# An antibody Fv against a bacterial DUF86 protein

An arginine sits between a second arginine and an aspartate on the helical surface of this bacterial DUF86 domain-containing protein. Its side chain offers two kinds of chemistry: a positively charged tip and a long hydrocarbon stem.

Target sequence: MQRDDSLLLDMLQAARQIREYTAGLQEADFLKSRRDQDAVLLQFTVLGEMAKRVSPEFRNTHPKIPWRKIMGFRNVVVHDYFQVDVHRGWKIASRDIPELIKALEPLVPPESLV

Starting Fv: VH: QVQLVQSGAEVKKPGSSVKVSCKASGGSLSRQGVSWVRQAPGQGLEWMGWIFRFVDYTNYAQKFQGRVIITADESSNTAYMELNSLKSEDTAVYYCAKGADNPNGFYLNFFLLGFEIWGQGTMVTVSS VL: DIVLTQTPLSLPVSLGDQASISCRSSQSLVDSSGNNYLHWYLQKPGQSPKLLIYKASNRASGVPDRFSGSGSGTDFTLKISRVEAEDLGVYFCSQTLSLFDLTFGAGTKLELK

In silico complex, binder last:
């Protein structure tokens, strides 16, 4: 059984990867790039799967993390990939991911941050 | 290091099906994408599709859509490729391949870093 | 599909020669961050392909420094500074720009004169 702190590290790494994929982009760049869209959307599925596996107790005691939004968007990407609203994907990546990273960093043990 | 060991060579008749296995040792396939690539005799390499078992996602190259089924069994740490309605032009060596493990939790390294780990290949011969 | 055109298809060499292999893509393989999603493989007779270079210029683990990759966008080159007998075989370029459309070049056979 993977522990919550290991799952949180995986979530932080996935979120940082999304930030890296979108670094230096404007929305117009993202909308024109199938590779960037594919990379970001697929990382959202990883992020959401990790969030789903975090214990309900931990999720309930850490409401600053938008658990329902993360898990909900993963479900859309997995089930309706070709109909995903890439504008929404951009908004989450550019607006919500930076805040998620800030929320996750204090929850991960410092020795795990390299 | 992860190793991929494939099932043995097969001889098939046109119209039949083949299912090739790819067992991993030294690491789990569940958190990584596994691709299938084939090579007809004297020809180049042709990507067939991949599976990302962690989120139960599969995708197939357009040429093989409708004929190929790629699956994975977590309990046996084995991926499978099934090709249906075989034709003589399906005679090829079939490889499973994946990217290197990423300690930072990156599960889809093959599209960023290429295929670092390959199975030994499985010869499938289709002849009447 | 993104088409990769390799030249030459056959490259006869003497041991110790410098070798150069070209791969040209029908579409740009560079992303907005400057990463090029082009990779090089060597396949020796009877063996599986072996990754040599990833993202145009990065040597894979265990690959000797006589192998180097360069290029950006649509034009890429693999160079071998001094060919050794173990370098003989077929070289493939491959692109991974899209998660759903992966393609390979036709190959360049590096062989003794």
């Amino acid at each position: 059984m993977q522990r919550d702190d290991s799952l949180l590290l995986d979530m932080l790494q996935a979120a940082r990867q999304i930030r890296e994929y979108t670094a230096g982009l404007q929305e117009a760049d993202f909308l024109k790039s199938r590779r960037d869209q594919d990379a970001v959307l697929l990382q959202f599925t990883v992020l959401g799967e990790m969030a789903k596996r975090v214990s309900p107790e931990f999720r309930n005691t850490h409401p600053k993390i938008p658990w329902r939004k993360i898990m909900g968007f993963r479900n859309v990407v997995v089930h309706d990939y070709f109909q995903v609203d890439v504008h929404r994907g951009w908004k989450i990546a550019s607006r919500d991911i930076p805040e998620l990273i800030k929320a996750l960093e204090p929850l991960v043990p410092p020795e795990s941050l390299v | 290091q992860v190793q991929l060991v494939q099932s043995g060579a097969e001889v098939k008749k046109p119209g039949s099906s083949v299912k090739v296995s790819c067992k991993a040792s030294g690491g789990s396939l569940s958190r990584q994408g596994v691709s299938w690539v084939r090579q007809a005799p004297g020809q180049g390499l042709e990507w067939m599709g991949w599976i990302f078992r962690f989120v139960d996602y599969t995708n197939y190259a357009q040429k093989f859509q409708g004929r190929v089924i790629i699956t994975a069994d977590e309990s046996s740490n084995t991926a499978y490729m099934e090709l249906n309605s075989l034709k003589s032009e399906d005679t090829a060596v079939y490889y499973c391949a994946k990217g290197a493990d990423n300690p930072n939790g990156f599960y889809l390294n093959f599209f960023l870093l290429g295929f670092e780990i390959w199975g030994q290949g499985t010869m499938v011969t289709v002849s009447s | 599909d993104i088409v990769l055109t390799q030249t030459p298809l056959s490259l006869p060499v003497s041991l110790g020669d410098q070798a150069s292999i070209s791969c040209r893509s029908s579409q740009s393989l560079v992303d907005s961050s400057g990463n090029n999603y082009l990779h090089w493989y060597l396949q020796k007779p009877g063996q599986s392909p072996k990754l040599l270079i990833y993202k145009a210029s990065n040597r894979a683990s265990g690959v000797p420094d006589r192998f180097s990759g360069s290029g950006s966008g649509t034009d890429f080159t693999l160079k071998i500074s001094r060919v050794e007998a173990e370098d003989l075989g077929v070289y493939f370029c491959s692109q991974t720009l899209s998660l759903f459309d992966l393609t390979f070049g036709a190959g360049t056979k590096l062989e003794l004169k």

Every structure and every effect on binding described here is computed, not measured. Numbering runs sequentially along each chain rather than following an antibody scheme. Binder residues carry the label VH or VL, and unlabelled residues belong to the target.

## Trial 1: VH F106→K

Under VH F106→K, predicted binding to the target is better. The starting Fv has no reliable placement on the target, so there are no old contacts to compare. The new CDR-H3 lysine only grazes Q17, too little to explain the gain. This variant becomes the running best.

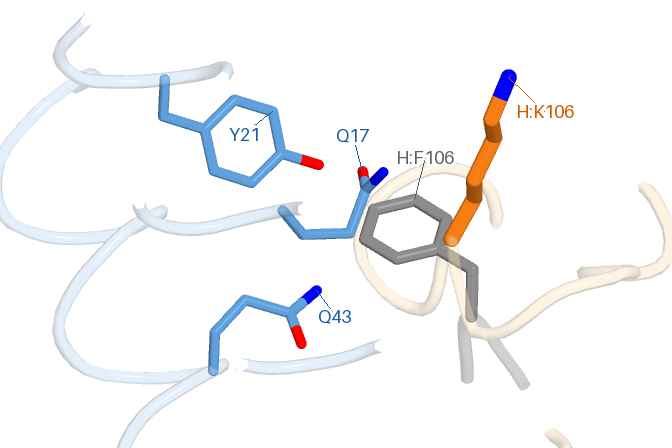
VH F106→K near target Q17, Y21 and Q43, with the old side chain gray, the new one orange and target residues blue. These views use one predicted model apiece and draw its polar contacts as dashes; some don't hold up in repeat predictions, and the text doesn't count them.

## Trial 2: VH N104→Y

VH N104→Y is predicted to make the binder less potent than the running best. This CDR-H3 position trades a faint touch on Q13 for an equally faint one on Q17. VH L108 gains Q43 while VL F100 loses D38. The larger ring finds no real purchase in this pose, and the mutation is set aside.

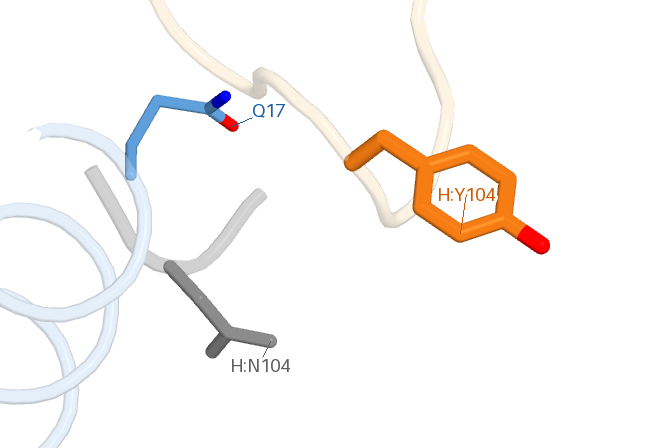
VH N104→Y beside target Q17, with the old binder laid onto the new pose.

## Trial 3: VH Y107→K

Modelled engagement of the target by the VH Y107→K variant wanes. The CDR-H3 tyrosine rests against V46, whereas lysine merely brushes Q13, Q17 and V114. VH L108 shifts to V46 from Y21, A39 and L42, and VH W50 and VH F110 pick up L42. A flexible, charged side chain is probably a poor substitute for a ring on this nonpolar surface. The tyrosine stays.

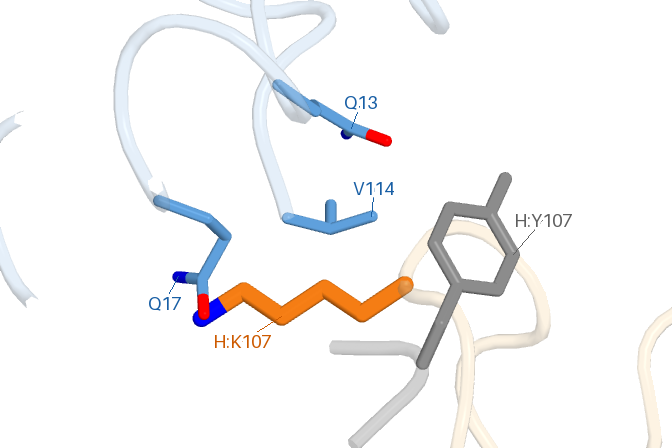
VH Y107→K with target Q13, Q17 and V114, the old binder laid onto the new pose.

## Trial 4: VH N104→Y + VH L112→D + VL L97→M

The predicted interaction made by the VH N104→Y + VH L112→D + VL L97→M variant gains strength over the running best. In CDR-H3, VH L112 simply leans on R35. Aspartate instead forms a salt bridge with that arginine and lies against Y21, to which it also hydrogen-bonds. VH Y104 now meets L9 and bonds through its backbone to Q13, while VL M97 in CDR-L3 retains the leucine's contact with R35.

Elsewhere, VH F54 exchanges a backbone bond to R53 for packing against V46, E49 and R53, while VH V55 loses V46 and VH L108 loses Y21. The new charge pair is an attractive explanation, but this trial cannot apportion the credit. All three mutations are carried forward.

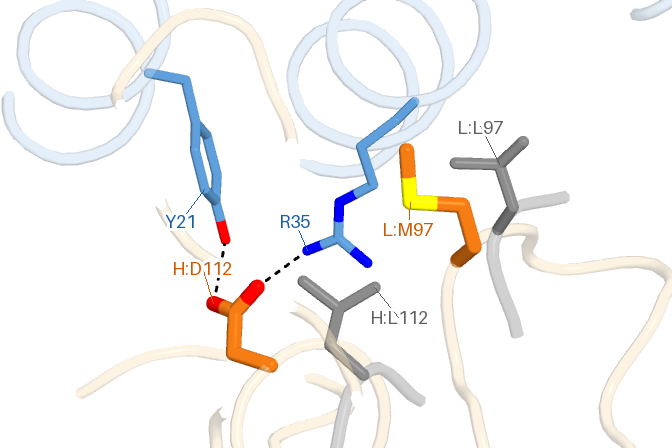
VH L112→D and VL L97→M with target Y21 and R35.

## Trial 5: VL T96→W

Given VL T96→W, computed binding rises sharply. Threonine and tryptophan make the same backbone hydrogen bond from CDR-L3 to R35, so direct contact does not explain the gain. Around them, VL D31 settles against R35, VH F110 reaches L42 and VH V55 gains a backbone bond to R74, while VH K106 leaves Q17 and VH L108 leaves L42. The bulky indole may act indirectly, by bracing the loops. It joins the running best.

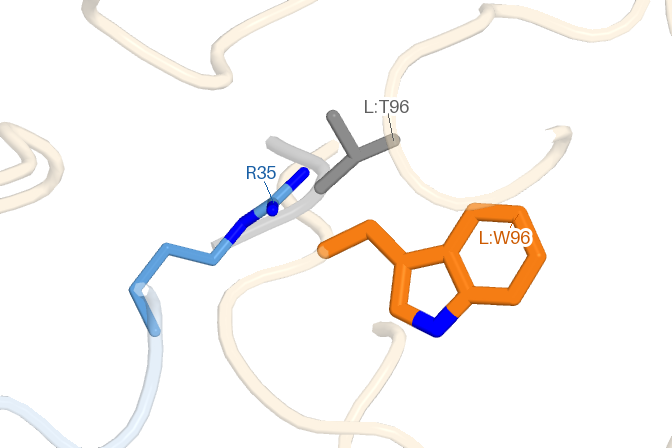
VL T96→W beside target R35.

## Trial 6: VH F54→L + VH Y57→F + VH F111→L

Under VH F54→L + VH Y57→F + VH F111→L, predicted binding is essentially unaffected. In CDR-H2, VH L54 keeps E49, M50 and the backbone bond to R53, trading packing with R53 for V46. VH F57 adds V77 and Y81 to the tyrosine's L42 and V78. In CDR-H3, VH L111 keeps its backbone bond to R35 but covers only D38 and L42, no longer R35 and A39. These hydrophobic replacements appear tolerable as a set, and none is adopted.

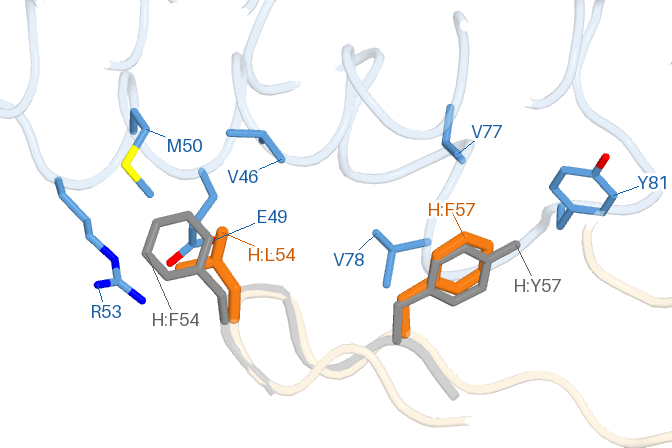
VH Y57→F and VH F54→L among target V46, E49, M50, R53, V77, V78 and Y81.

## Trial 7: VH Y107→F + VH F110→W + VH F111→I

VH Y107→F + VH F110→W + VH F111→I is expected to leave the binder about as potent as the running best. In this pose VH Y107 only skims Q17, whereas phenylalanine lies against D10, V46 and M50 and makes a backbone bond to Q17. VH W110 keeps L42, and VH I111 holds R35 and A39 but releases D38 and L42. VH K106 also gains a salt bridge with E20. The added contacts bring no net benefit, so the running best stands.

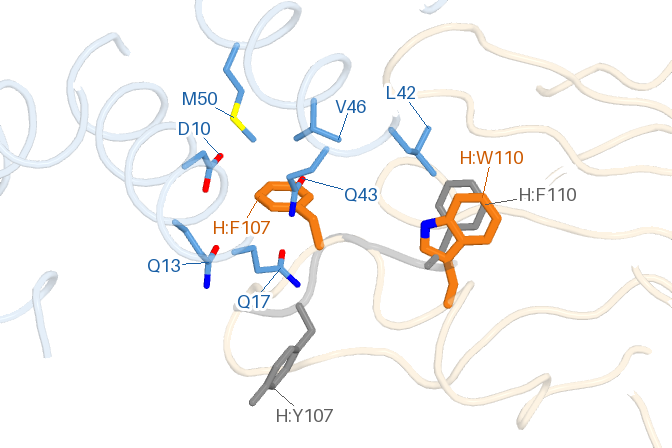
VH Y107→F and VH F110→W with target D10, Q13, Q17, L42, Q43, V46 and M50.

## Trial 8: VL L99→F

Predicted engagement by the VL L99→F variant wanes steeply. The CDR-L3 leucine nestles against D38 and L42, with a backbone bond to D38. Phenylalanine keeps all of this and adds A39, but VH F111 loses its packing with R35 and D38, and VH F110 loses L42. VH D56 also comes close to the like-charged E49. The ring may be too bulky for a surface shared with CDR-H3, and the leucine is retained.

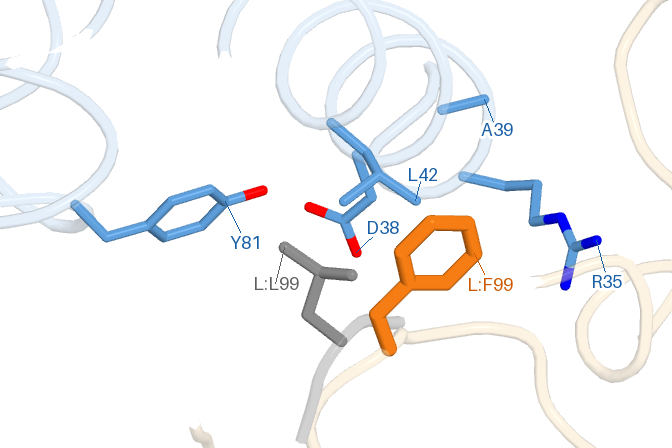
VL L99→F with target R35, D38, A39, L42 and Y81.

## Trial 9: VH D112→L

The modelled interaction made by the VH D112→L variant loses much strength against the running best. Restoring leucine removes the salt bridge with R35 and all contact with Y21, leaving only packing against the arginine. VH F110, VL D31 and VL S32 also lose packing with L42, R35 and L25, respectively. This reversal isolates one mutation from trial 4 and suggests that the carboxylate anchors the surrounding interface. The aspartate stays.

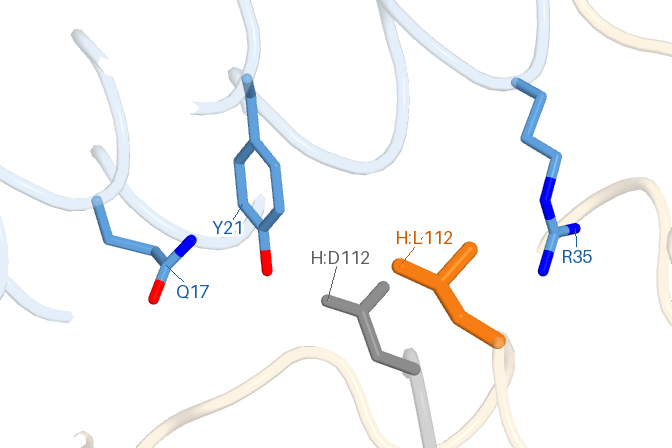
VH D112→L with target Q17, Y21 and R35.

## Trial 10: VH R31→N + VH D112→F

Given VH R31→N + VH D112→F, predicted binding drops sharply. In CDR-H1, asparagine gives up the arginine's salt bridge with D10 and finds no steady partner. VH F112 lies against R35 and A39 but has neither of the aspartate's polar links, and neighbouring VH F111 loses its hold on R35. Removing the aspartate could suffice to explain the drop, so the cost of VH R31→N is unknown. Neither mutation is kept.

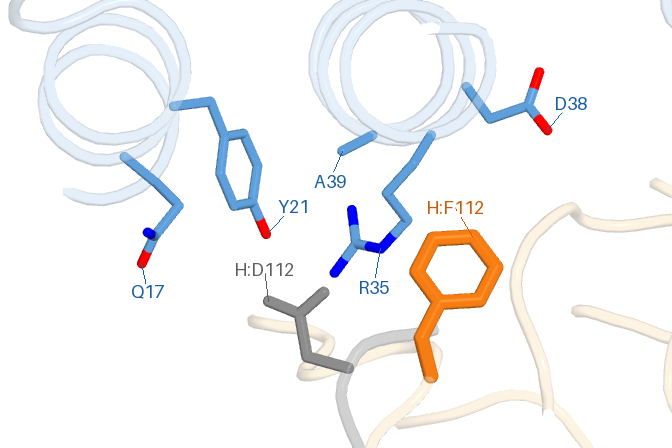
VH D112→F with target Q17, Y21, R35, D38 and A39.

## Trial 11: VH F54→L + VL L99→I

Under VH F54→L + VL L99→I, computed binding is about the same. VH L54 covers V46 and M50 in place of E49, M50 and R53, preserving the backbone bond to R53. VL I99 reproduces the leucine's contacts with D38 and L42, consistent with this spot suiting an aliphatic side chain of that size. The running best is unchanged.

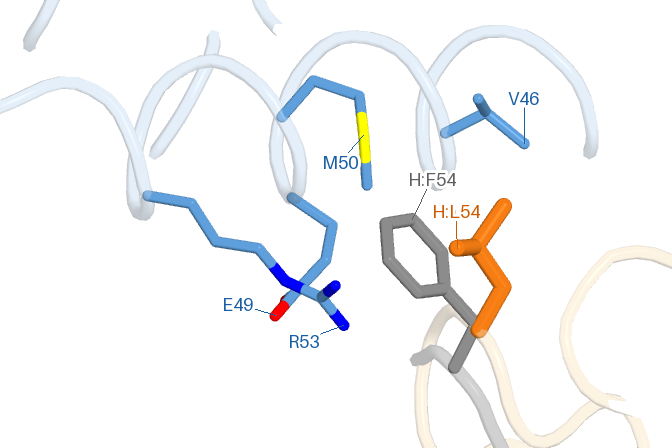
VH F54→L with target V46, E49, M50 and R53.

## Trial 12: VL S32→G + VL L99→F

VL S32→G + VL L99→F is predicted to render the binder less potent than the running best. In CDR-L1, glycine retains the backbone bond to D36 but loses the serine's side-chain bond to it and the contact with L25. VL F99 touches the same residues as leucine does. The ring is again a plausible liability, though the contacts do not explain why this loss is milder than in trial 8. Both mutations are discarded.

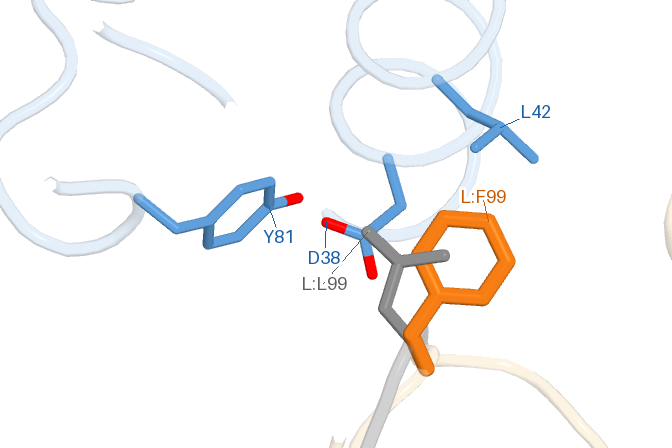
VL L99→F with target D38, L42 and Y81.

## Trial 13: VH F52→G

Expected engagement by the VH F52→G variant weakens. The CDR-H2 phenylalanine covers L42 and V46, while glycine makes no lasting contact. VH W50 moves onto L42 and VH E74 pairs with R53, but these apparently cannot replace the lost hydrophobic cover. Glycine may also loosen the loop. The phenylalanine remains.

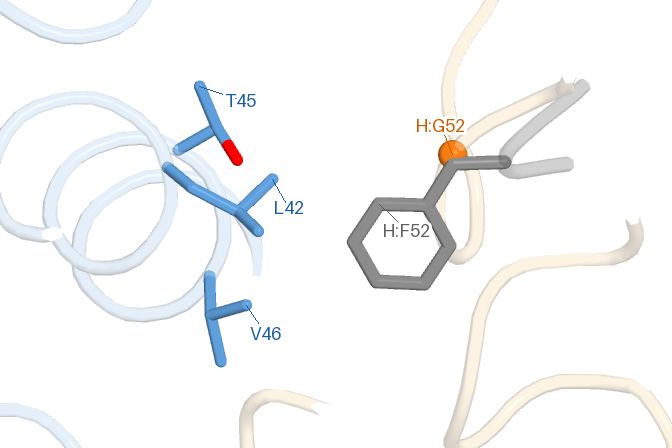
VH F52→G with target L42, T45 and V46.

## Trial 14: VH G105→K + VH L108→G

The predicted interaction made by the VH G105→K + VH L108→G variant gains strength over the running best. Where VH G105 scarcely reaches Q13, lysine lies along Q17 and forms a salt bridge with E20. Where VH L108 only grazes Q43, glycine makes a backbone hydrogen bond to it. VH Y107 also gains D10, and VL S98 gains R34. Either the charge pair or a closer backbone approach could be responsible, and both CDR-H3 mutations are kept.

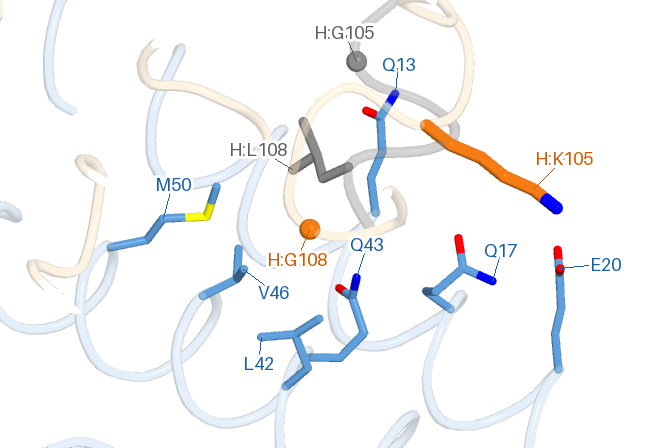
VH L108→G and VH G105→K with target Q13, Q17, E20, L42, Q43, V46 and M50.

## The final design

The trial 14 variant is the best overall, with a confidently modelled interface and far better predicted binding than the start. It carries VH N104→Y + VH G105→K + VH F106→K + VH L108→G + VH L112→D + VL T96→W + VL L97→M.

Final Fv: VH: QVQLVQSGAEVKKPGSSVKVSCKASGGSLSRQGVSWVRQAPGQGLEWMGWIFRFVDYTNYAQKFQGRVIITADESSNTAYMELNSLKSEDTAVYYCAKGADNPYKKYGNFFDLGFEIWGQGTMVTVSS VL: DIVLTQTPLSLPVSLGDQASISCRSSQSLVDSSGNNYLHWYLQKPGQSPKLLIYKASNRASGVPDRFSGSGSGTDFTLKISRVEAEDLGVYFCSQWMSLFDLTFGAGTKLELK

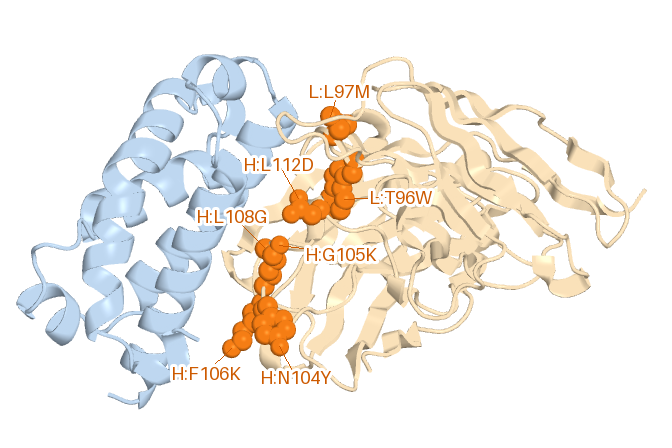
The whole final complex, with the target pale blue, the binder pale orange and side chains that differ from the start as orange spheres.

## What this target wants from a binder

The predictions favor a binder built around R35. Aspartate at VH 112 pairs with its charge and bonds to Y21, while VH F111 and VL W96 hold it through backbone hydrogen bonds. Tryptophan is strongly preferred to threonine at VL 96, probably for an indirect reason.

They also favor hydrophobic cover over L42, V46, M50 and V78, supplied by VH F52, VH F54, VH Y57, VH Y107 and VH F110. Conservative exchanges at the last four, and at VH 111, appear tolerated in the combinations tried. Leucine or isoleucine suits VL 99, next to D38. Lysine at VH 105, facing E20, and glycine at VH 108, beside Q43, are favored as a pair, and lysine is preferred to phenylalanine at VH 106.

The changes to avoid, on these predictions, are a hydrophobic residue at VH 112, phenylalanine at VL 99, lysine at VH 107 and glycine at VH 52.